The target was 16S rRNA (guanine(966)-N(2))-methyltransferase RsmD from Alphaproteobacteria.

Target sequence: MRIVGGSHRGRVLNAPEGRDTRPTLDRVREALFNILSHASRWYEDDFHPLYDGVVLDAYAGSGALGLEALSRGASKAVFFDTDRKAIAIVEQNIDTLKVGNQAKAQRADATKPPRAIEPASMIFLDPPYGKDLLEPSITALATAGWIDANTLIIAERDPRDPQIGLAGFELCDSRKYGRCQIDIGRMAG

Starting minibinder sequence: LSYASRLVLRRAMGRVVKRVQEYLSARGASPEEYSRGLLEVQERYRESDEWKELERRLAEADAR

The predicted pose of the binder on its target:
Amino acid sequence: MRIVGGSHRGRVLNAPEGRDTRPTLDRVREALFNILSHASRWYEDDFHPLYDGVVLDAYAGSGALGLEALSRGASKAVFFDTDRKAIAIVEQNIDTLKVGNQAKAQRADATKPPRAIEPASMIFLDPPYGKDLLEPSITALATAGWIDANTLIIAERDPRDPQIGLAGFELCDSRKYGRCQIDIGRMAG
Amino acid sequence: LSYASRLVLRRAMGRVVKRVQEYLSARGASPEEYSRGLLEVQERYRESDEWKELERRLAEADAR
Repeated sequence: MRIVGGSHRGRVLNAPEGRDTRPTLDRVREALFNILSHASRWYEDDFHPLYDGVVLDAYAGSGALGLEALSRGASKAVFFDTDRKAIAIVEQNIDTLKVGNQAKAQRADATKPPRAIEPASMIFLDPPYGKDLLEPSITALATAGWIDANTLIIAERDPRDPQIGLAGFELCDSRKYGRCQIDIGRMAG
Repeated sequence: LSYASRLVLRRAMGRVVKRVQEYLSARGASPEEYSRGLLEVQERYRESDEWKELERRLAEADAR
């Protein structure tokens, strides 16, 4: 697993045991960030959620998504995971990339998150499948101040799961990559 | 800086990035050239007098 673009391109990341480290995941991440590099198209005022943004990687695992965002020009990344081993790996990867001044990993449950200092401009939600965690996470993150009208939500789900049905969730794009569906959307302000 | 002032800065950066994206796409830039170019323009713009002046004015407005 490696950073695929930006200032840290080619840096190798550690991954939690049992996580897939195949080059296919690197290619999916590359495709996703190519889409996200054009995200201002979903905003009426030239706002770009990635560049100089605050990113939350709410089911961090190795932190690959949040760290890729930093490599591509995000100013800060926050990482949540309930797994202590995952958080230790995210911290190792932060140290490897020398981005400690831009990154904070903490053991946290995205369905009961700590209060935000300010909204995130971009939130990655890659929860384990089959546990119905996407909508509870979005709801809890909104209540805790992580989400405003500018926040872009990037949610990975099983393609067979129903679409996100929260009132106010507006889909901007949806892409299928093998057995995963990536929905990109915003909450109406 | 306040959150509102940081949004102004993000919009300013968004305009500059969009212009460079259009330029790089028109030239058929490789994925690597594209990614490097977007990072470079962000760094250059943050060092510019225009950016620094905007930052200064926003800080003054926030202090009122």

All structures and changes in binding described here were predicted by computation, and none was measured.

## Trial 1: L7H and E32W

Leu7, on the binder's first helix, rested against target Phe47, while Glu32, on its second helix, grazed target Arg9. Substituting histidine and tryptophan was predicted to weaken binding, so the starting design remained the incumbent. The variant could not be placed reliably on the target. Histidine may suit the phenyl ring less well than a nonpolar leucine does, but either substitution could have been responsible.

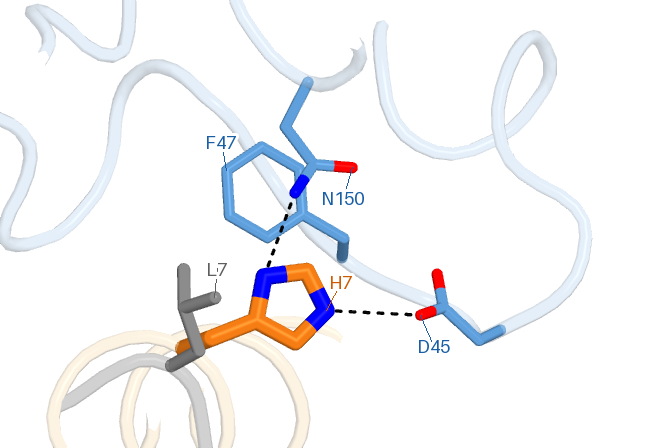
L7H near target Asp45, Phe47 and Asn150, with the old side chain in gray, the new one in orange and target residues in blue. Each close-up shows one of several predicted models, with close polar atoms joined by dashes; a bond that most other predictions lack is treated as absent in the text.

## Trial 2: L7F and R10K

Binder Leu7 and Arg10 both lay against target Phe47, and Arg10 also hydrogen-bonded to the backbone of target Asp52. With phenylalanine and lysine in their places, computed binding went down sharply. No dependable complex emerged. Lysine keeps the charge but lacks arginine's flat, hydrogen-bonding guanidinium group, and the larger phenylalanine may have crowded the site.

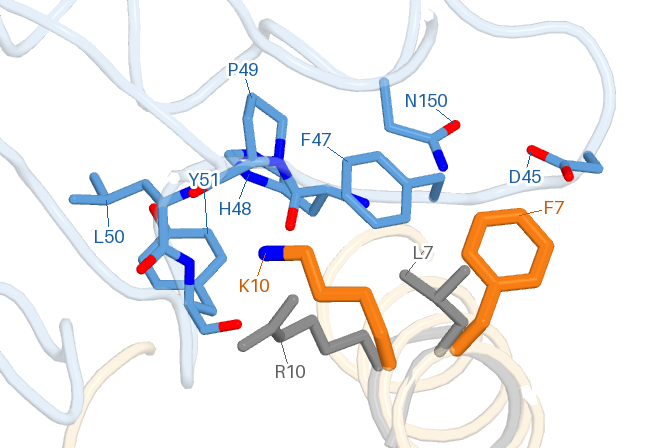
R10K and L7F overlaid on the incumbent's pose, near target Phe47, His48 and Tyr51.

## Trial 3: R10H and L39N

Histidine replaced binder Arg10, which reached target Phe47 and Asp52, and asparagine replaced Leu39, which covered Gly6 and Ser7 in a target loop. The calculation strongly disfavored the pair and left the binder's position uncertain. A shorter reach at position 10, a polar amide on a nonpolar contact at 39, or both could explain the loss.

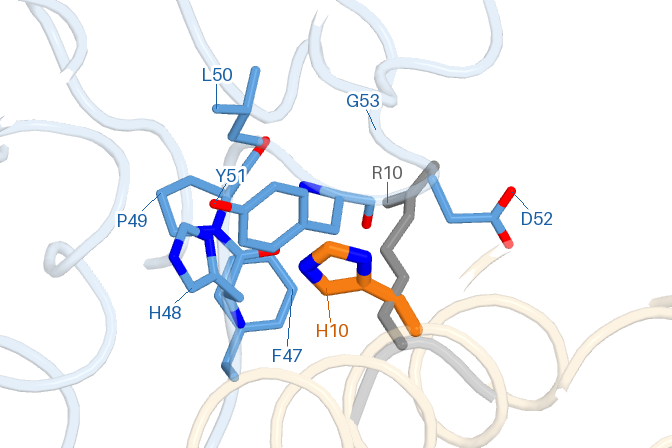
R10H superimposed on the incumbent's pose, beside target Phe47, Tyr51 and Asp52.

## Trial 4: R10N and G14I

Binder Arg10, the partner of target Phe47 and Asp52, became asparagine. Gly14, which only brushed target Asp46 and His48, became isoleucine. The modelled interaction got much weaker, with no trustworthy arrangement to inspect. Asparagine lacks arginine's length and charge, and isoleucine may not fit where the helix passes the target loop. Every Arg10 replacement had now fared badly, though always alongside another substitution.

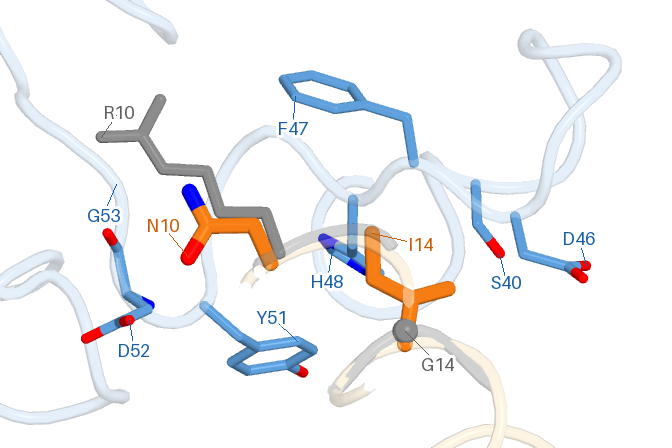
R10N and G14I laid over the incumbent's pose, with target Asp46, Phe47, His48 and Asp52.

## Trial 5: R6L and Q21H

Binder Arg6 formed a salt bridge with target Glu118, and Gln21 hydrogen-bonded to the backbone of target Ser37. Changing them to leucine and histidine left computed binding about the same, and neither substitution was kept.

The binder shifted on the target. Leu6 found no lasting partner, while His21 settled against target Tyr51 and Arg72. Binder Leu7 and Arg10 left target Phe47, with Arg10 now touching Val54 and forming a salt bridge to Glu118. Binder Arg11 stopped packing against target Asp45 and gained a hydrogen bond to Asn150. The new contacts plausibly offset the lost ones, so an unchanged outcome concealed a rearranged interface.

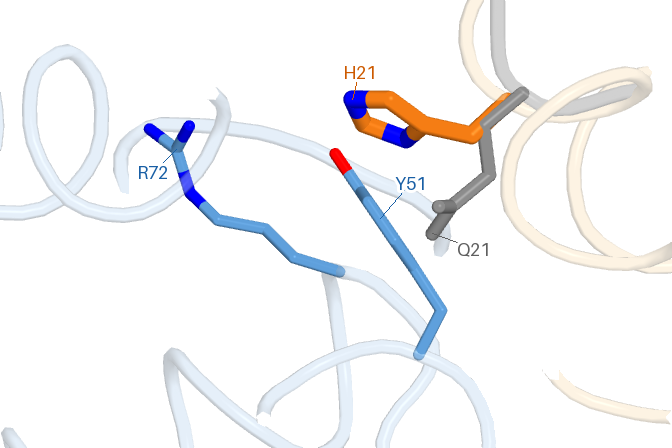
Q21H beside target Tyr51 and Arg72, with the old binder overlaid on the new pose.

## Trial 6: L38Y and Y45F

On the binder's second helix, Leu38 made only glancing contact with target Tyr51, and Tyr45 had no consistent target partner. Tyrosine at 38 with phenylalanine at 45 was predicted to strengthen binding, and this variant became the incumbent.

Tyr38 lay against target Ser37 and Tyr51, while Phe45 still made no regular contact. Binder Gln42 gained hydrogen bonds to target Asp52 and the Gly73 backbone, but those from binder Gln21 to target Ser37 and binder Tyr34 to target His38 disappeared. Fuller packing on Tyr51 and the new Gln42 bonds may have outweighed these losses, although neither substitution was tested alone.

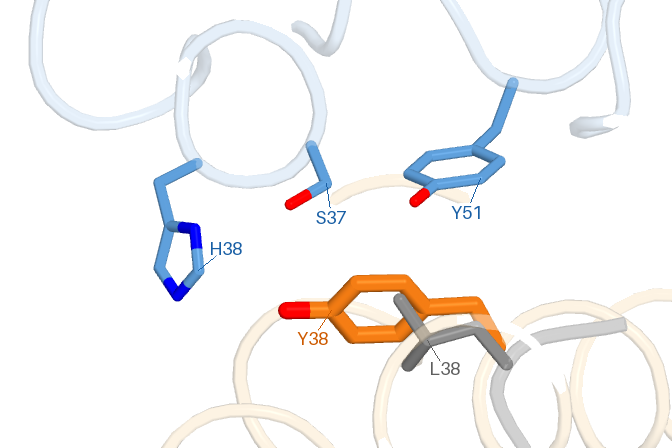
L38Y with target Ser37, His38 and Tyr51.

## Trial 7: E32V and R46A

In the new incumbent, binder Glu32 formed a salt bridge with target Arg9, and binder Arg46 formed another with target Asp52. Computed binding fell steeply when they became valine and alanine. The model gave no reliable placement. Neither new side chain can pair with a charge, so losing the bridges was a likely cause, though their separate worth remained unknown.

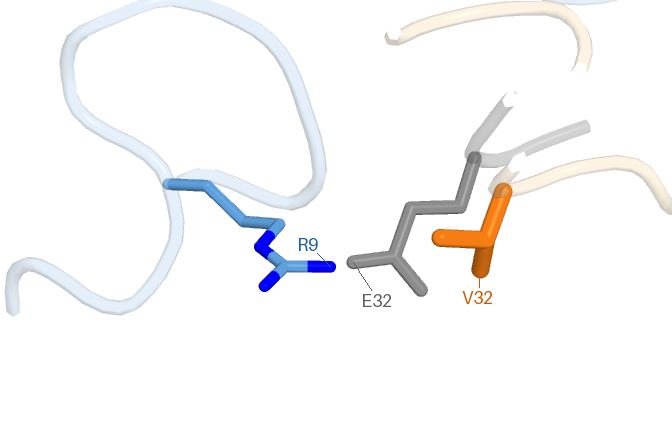
E32V next to target Arg9.

## Trial 8: Y3Q and M13Y

Binder Tyr3 rested on target Glu118 and Pro119 and hydrogen-bonded to Asp148, while binder Met13 leaned on target Asp52. Glutamine at 3 with tyrosine at 13 was heavily disfavored by the calculation. The resulting contacts could not be read with confidence. Glutamine can hydrogen-bond but offers no ring to lay against proline, and a rigid tyrosine may fit poorly where flexible methionine had been.

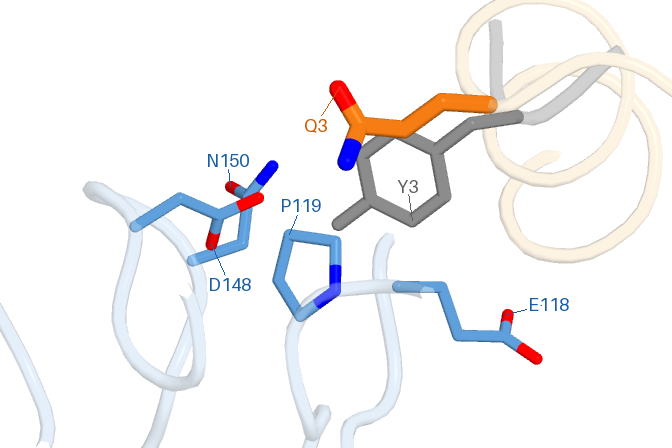
Y3Q among target Glu118, Pro119, Asp148 and Asn150.

## Trial 9: M13D and Y34T

Aspartate replaced binder Met13, which touched target Asp52, and threonine replaced Tyr34, which lay against target His38. The pair was predicted to weaken binding greatly, and no convincing complex formed. Repulsion between the new aspartate and Asp52 was a plausible reason. Threonine also removed an aromatic contact and is less suited to a helix.

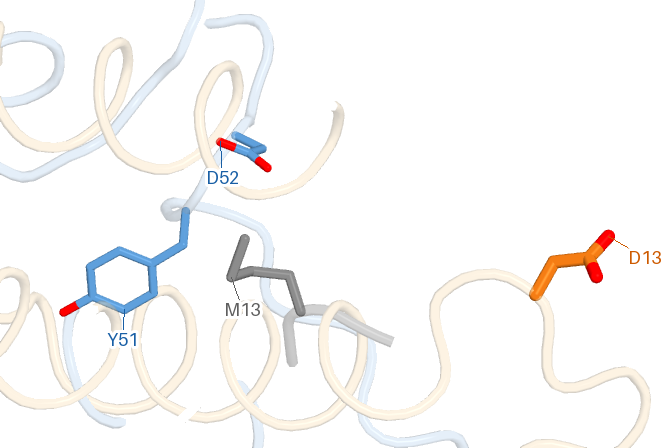
M13D placed on the incumbent's pose, near target Tyr51 and Asp52.

## Trial 10: R15M and P31Y

Binder Arg15 lay along target Asp46, and Pro31, near the start of the second helix, met target Asn34. With methionine and tyrosine there, the modelled interaction became far weaker. Its geometry was uncertain. Methionine removed a positive charge beside an acidic loop, and tyrosine may have been too bulky for proline's place.

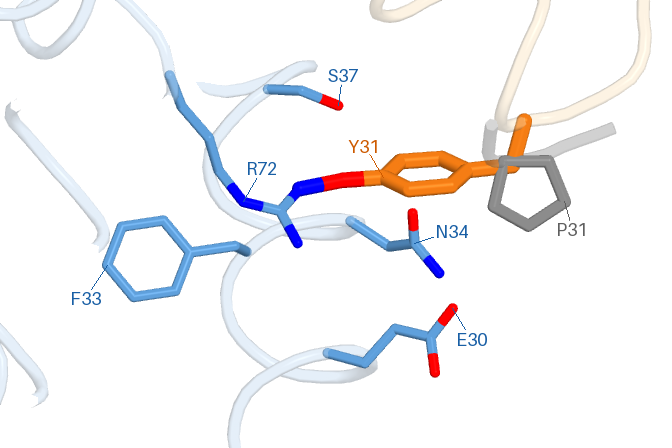
P31Y near target Phe33, Asn34 and Ser37.

## Trial 11: R6L

Leucine again replaced binder Arg6, the salt-bridge partner of target Glu118, this time as the only substitution. Computed binding dropped a long way, and the binder had no well-defined position. Arg6 therefore mattered in this incumbent, probably through its charge. The same substitution may have been tolerated in trial 5 because that variant, with His21 and the original residues 38 and 45, shifted so that binder Arg10 took over the bridge.

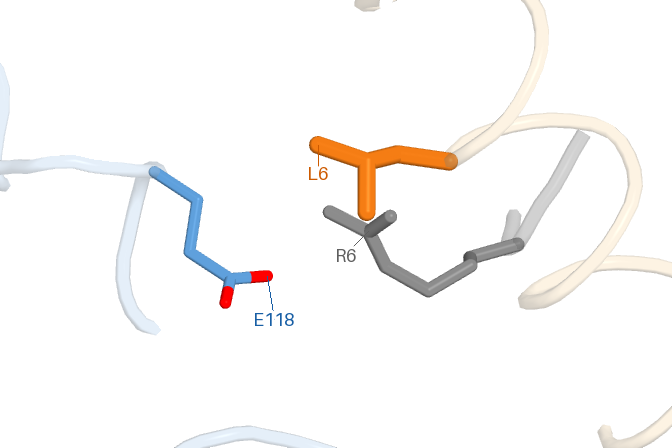
R6L beside target Glu118.

## Trial 12: P31L

Binder Pro31, in contact with target Asn34, was changed to leucine alone. The calculation strongly disfavored it and produced no dependable contacts to explain why. Both larger residues tried here had fared badly, suggesting either limited room against the target helix or a role for proline in starting the binder's own helix.

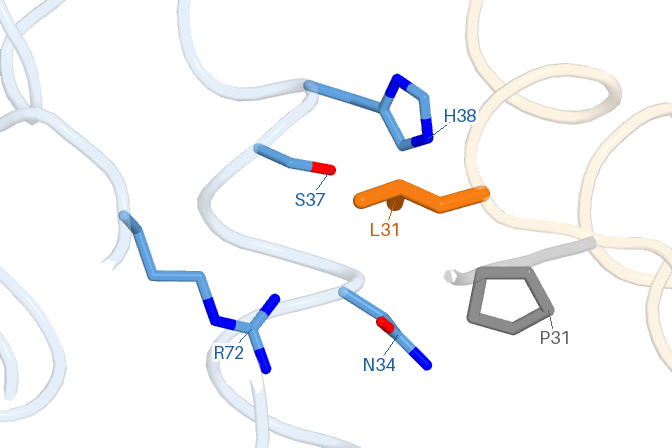
P31L with target Asn34, Ser37, His38 and Arg72.

## Trial 13: R15P and S35R

Binder Arg15 touched target Asp46, and Ser35 hydrogen-bonded to the backbone of target Gly6. Proline and arginine at these positions were predicted to weaken binding severely. No reliable binding mode was found. Proline in mid-helix lacks a backbone hydrogen-bond donor and could have distorted the first helix, while arginine may have overfilled serine's space.

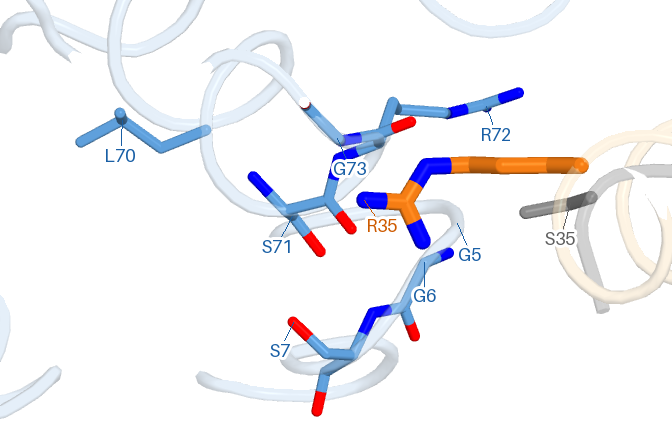
S35R overlaid on the incumbent's pose, near target Gly6, Ser7, Ser71 and Arg72.

## Trial 14: L7I and G14I

Isoleucine replaced both binder Leu7, which sat on target Phe47, and Gly14, which skimmed target Asp46 and His48. The modelled interaction weakened greatly, leaving the placement unresolved. G14I had now appeared in two large losses, consistent with a need for clearance, although the altered branching at position 7 could also have hurt.

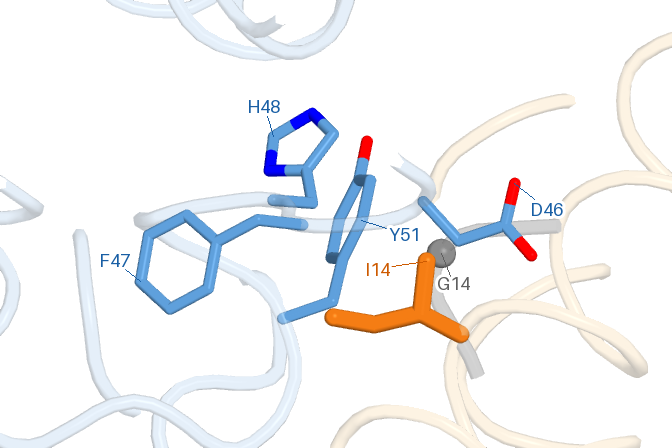
G14I facing target Asp46, Phe47, His48 and Tyr51.

## Trial 15: L7Q and G14Q

The same binder residues, Leu7 on target Phe47 and Gly14 near target Asp46 and His48, both became glutamine. Computed binding went far down, again without a credible complex. Polar and nonpolar replacements of Gly14 had fared alike, which hinted at a size limit. However, this variant also gave Phe47 a polar neighbor, so the cause stayed ambiguous.

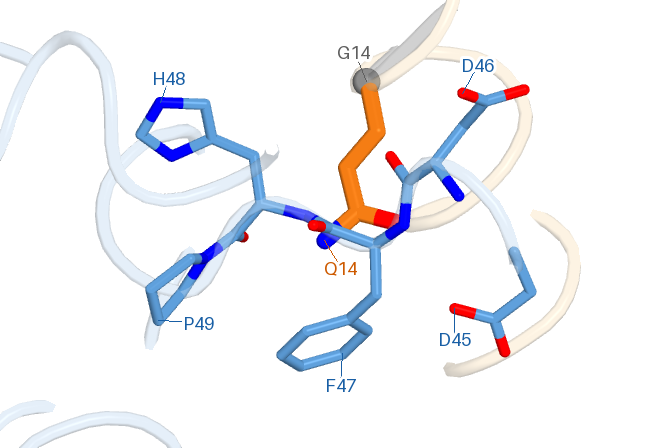
G14Q superimposed on the incumbent's pose, alongside target Asp46, Phe47 and His48.

## Trial 16: Y38V

Binder Tyr38, introduced in trial 6 and lying against target Ser37 and Tyr51, became valine. This single substitution was predicted to strengthen binding greatly, and the variant became the incumbent.

Val38 kept the contact with target Tyr51 but no longer packed against Ser37. The hydrogen bonds from binder Gln21 to the target Ser37 backbone and from binder Tyr34 to target His38 returned. Valine apparently engaged Tyr51 better than the original leucine, without tyrosine's bulk obstructing its neighbors. A residue accepted as part of a favored pair had still left room for improvement.

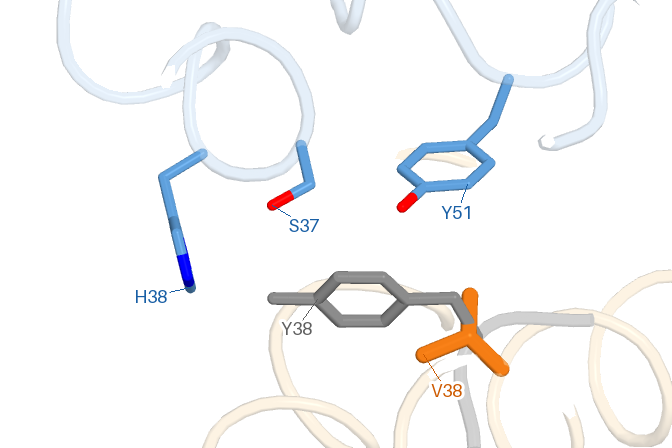
Y38V beside target Ser37, His38 and Tyr51.

## Trial 17: V17I and Y34Q

Binder Val17 rested on target Tyr51, and Tyr34 hydrogen-bonded to target His38. Isoleucine at 17 with glutamine at 34 was favored by the calculation, and both were kept.

Ile17 stayed on Tyr51, whereas Gln34 only grazed His38. Binder Arg10 gained a hydrogen bond to the target Tyr51 backbone, and binder Gln42 stopped packing against that residue. Isoleucine's extra carbon may have improved the fit, but its effect was not isolated. Tyr34 was evidently replaceable here, so the loss in trial 9 more likely reflected Asp13 or threonine itself.

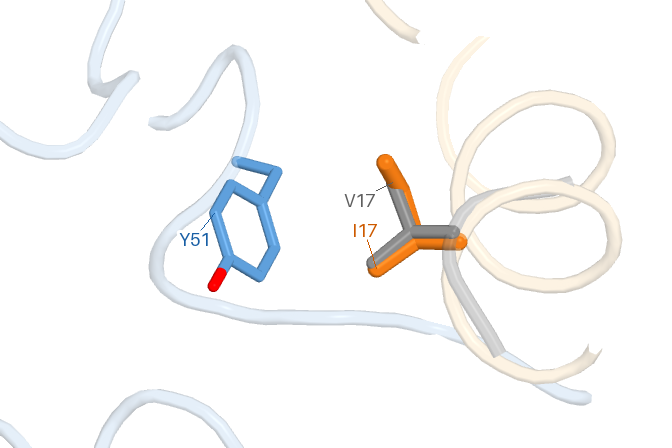
V17I against target Tyr51.

## The resulting design

The best design came from trial 17 and carried V17I, Y34Q, L38V and Y45F. Its predicted binding was far stronger than that of the start, and its interface was modelled with confidence.

Final sequence: LSYASRLVLRRAMGRVIKRVQEYLSARGASPEEQSRGVLEVQERFRESDEWKELERRLAEADAR

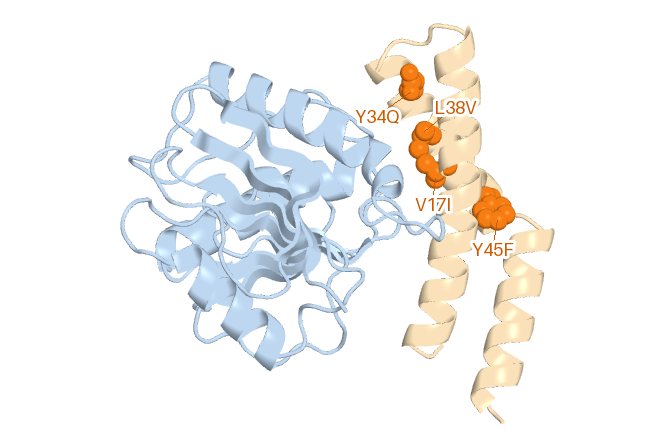
The whole final complex, with the target in pale blue, the binder in pale orange and side chains that differ from the start as orange spheres.

## What this target wants from a binder

The predictions favored aliphatic side chains on the target's aromatic residues: binder Ile17 and Val38 on Tyr51, and Leu7 on Phe47. Compact valine at 38 gave the clearest gain. Binder Leu39 added nonpolar packing against target Gly6, Ser7 and Arg72, while binder Tyr3 offered a ring to target Pro119 and a hydrogen bond to Asp148.

Around these contacts, they favored complementary charges. Binder Arg6, Arg11, Arg15 and Arg46 paired with target Glu118, Asp45, Asp46 and Asp52, respectively, and binder Glu32 paired with target Arg9. Of these, only Arg6 was tested alone. Long polar side chains reached the target backbone: Arg10 at His48, Pro49 and Tyr51, Gln21 at Ser37, and Gln42 at Gly73.

The predictions argued against replacing binder Pro31 with a larger residue, removing Arg6 without another partner for Glu118, and placing a bulky ring at 38. Paired substitutions suggested, less firmly, avoiding a shorter residue at 10, an acid at 13, large side chains at 14 or 35, polar residues at 7 or 39, and proline within the first helix.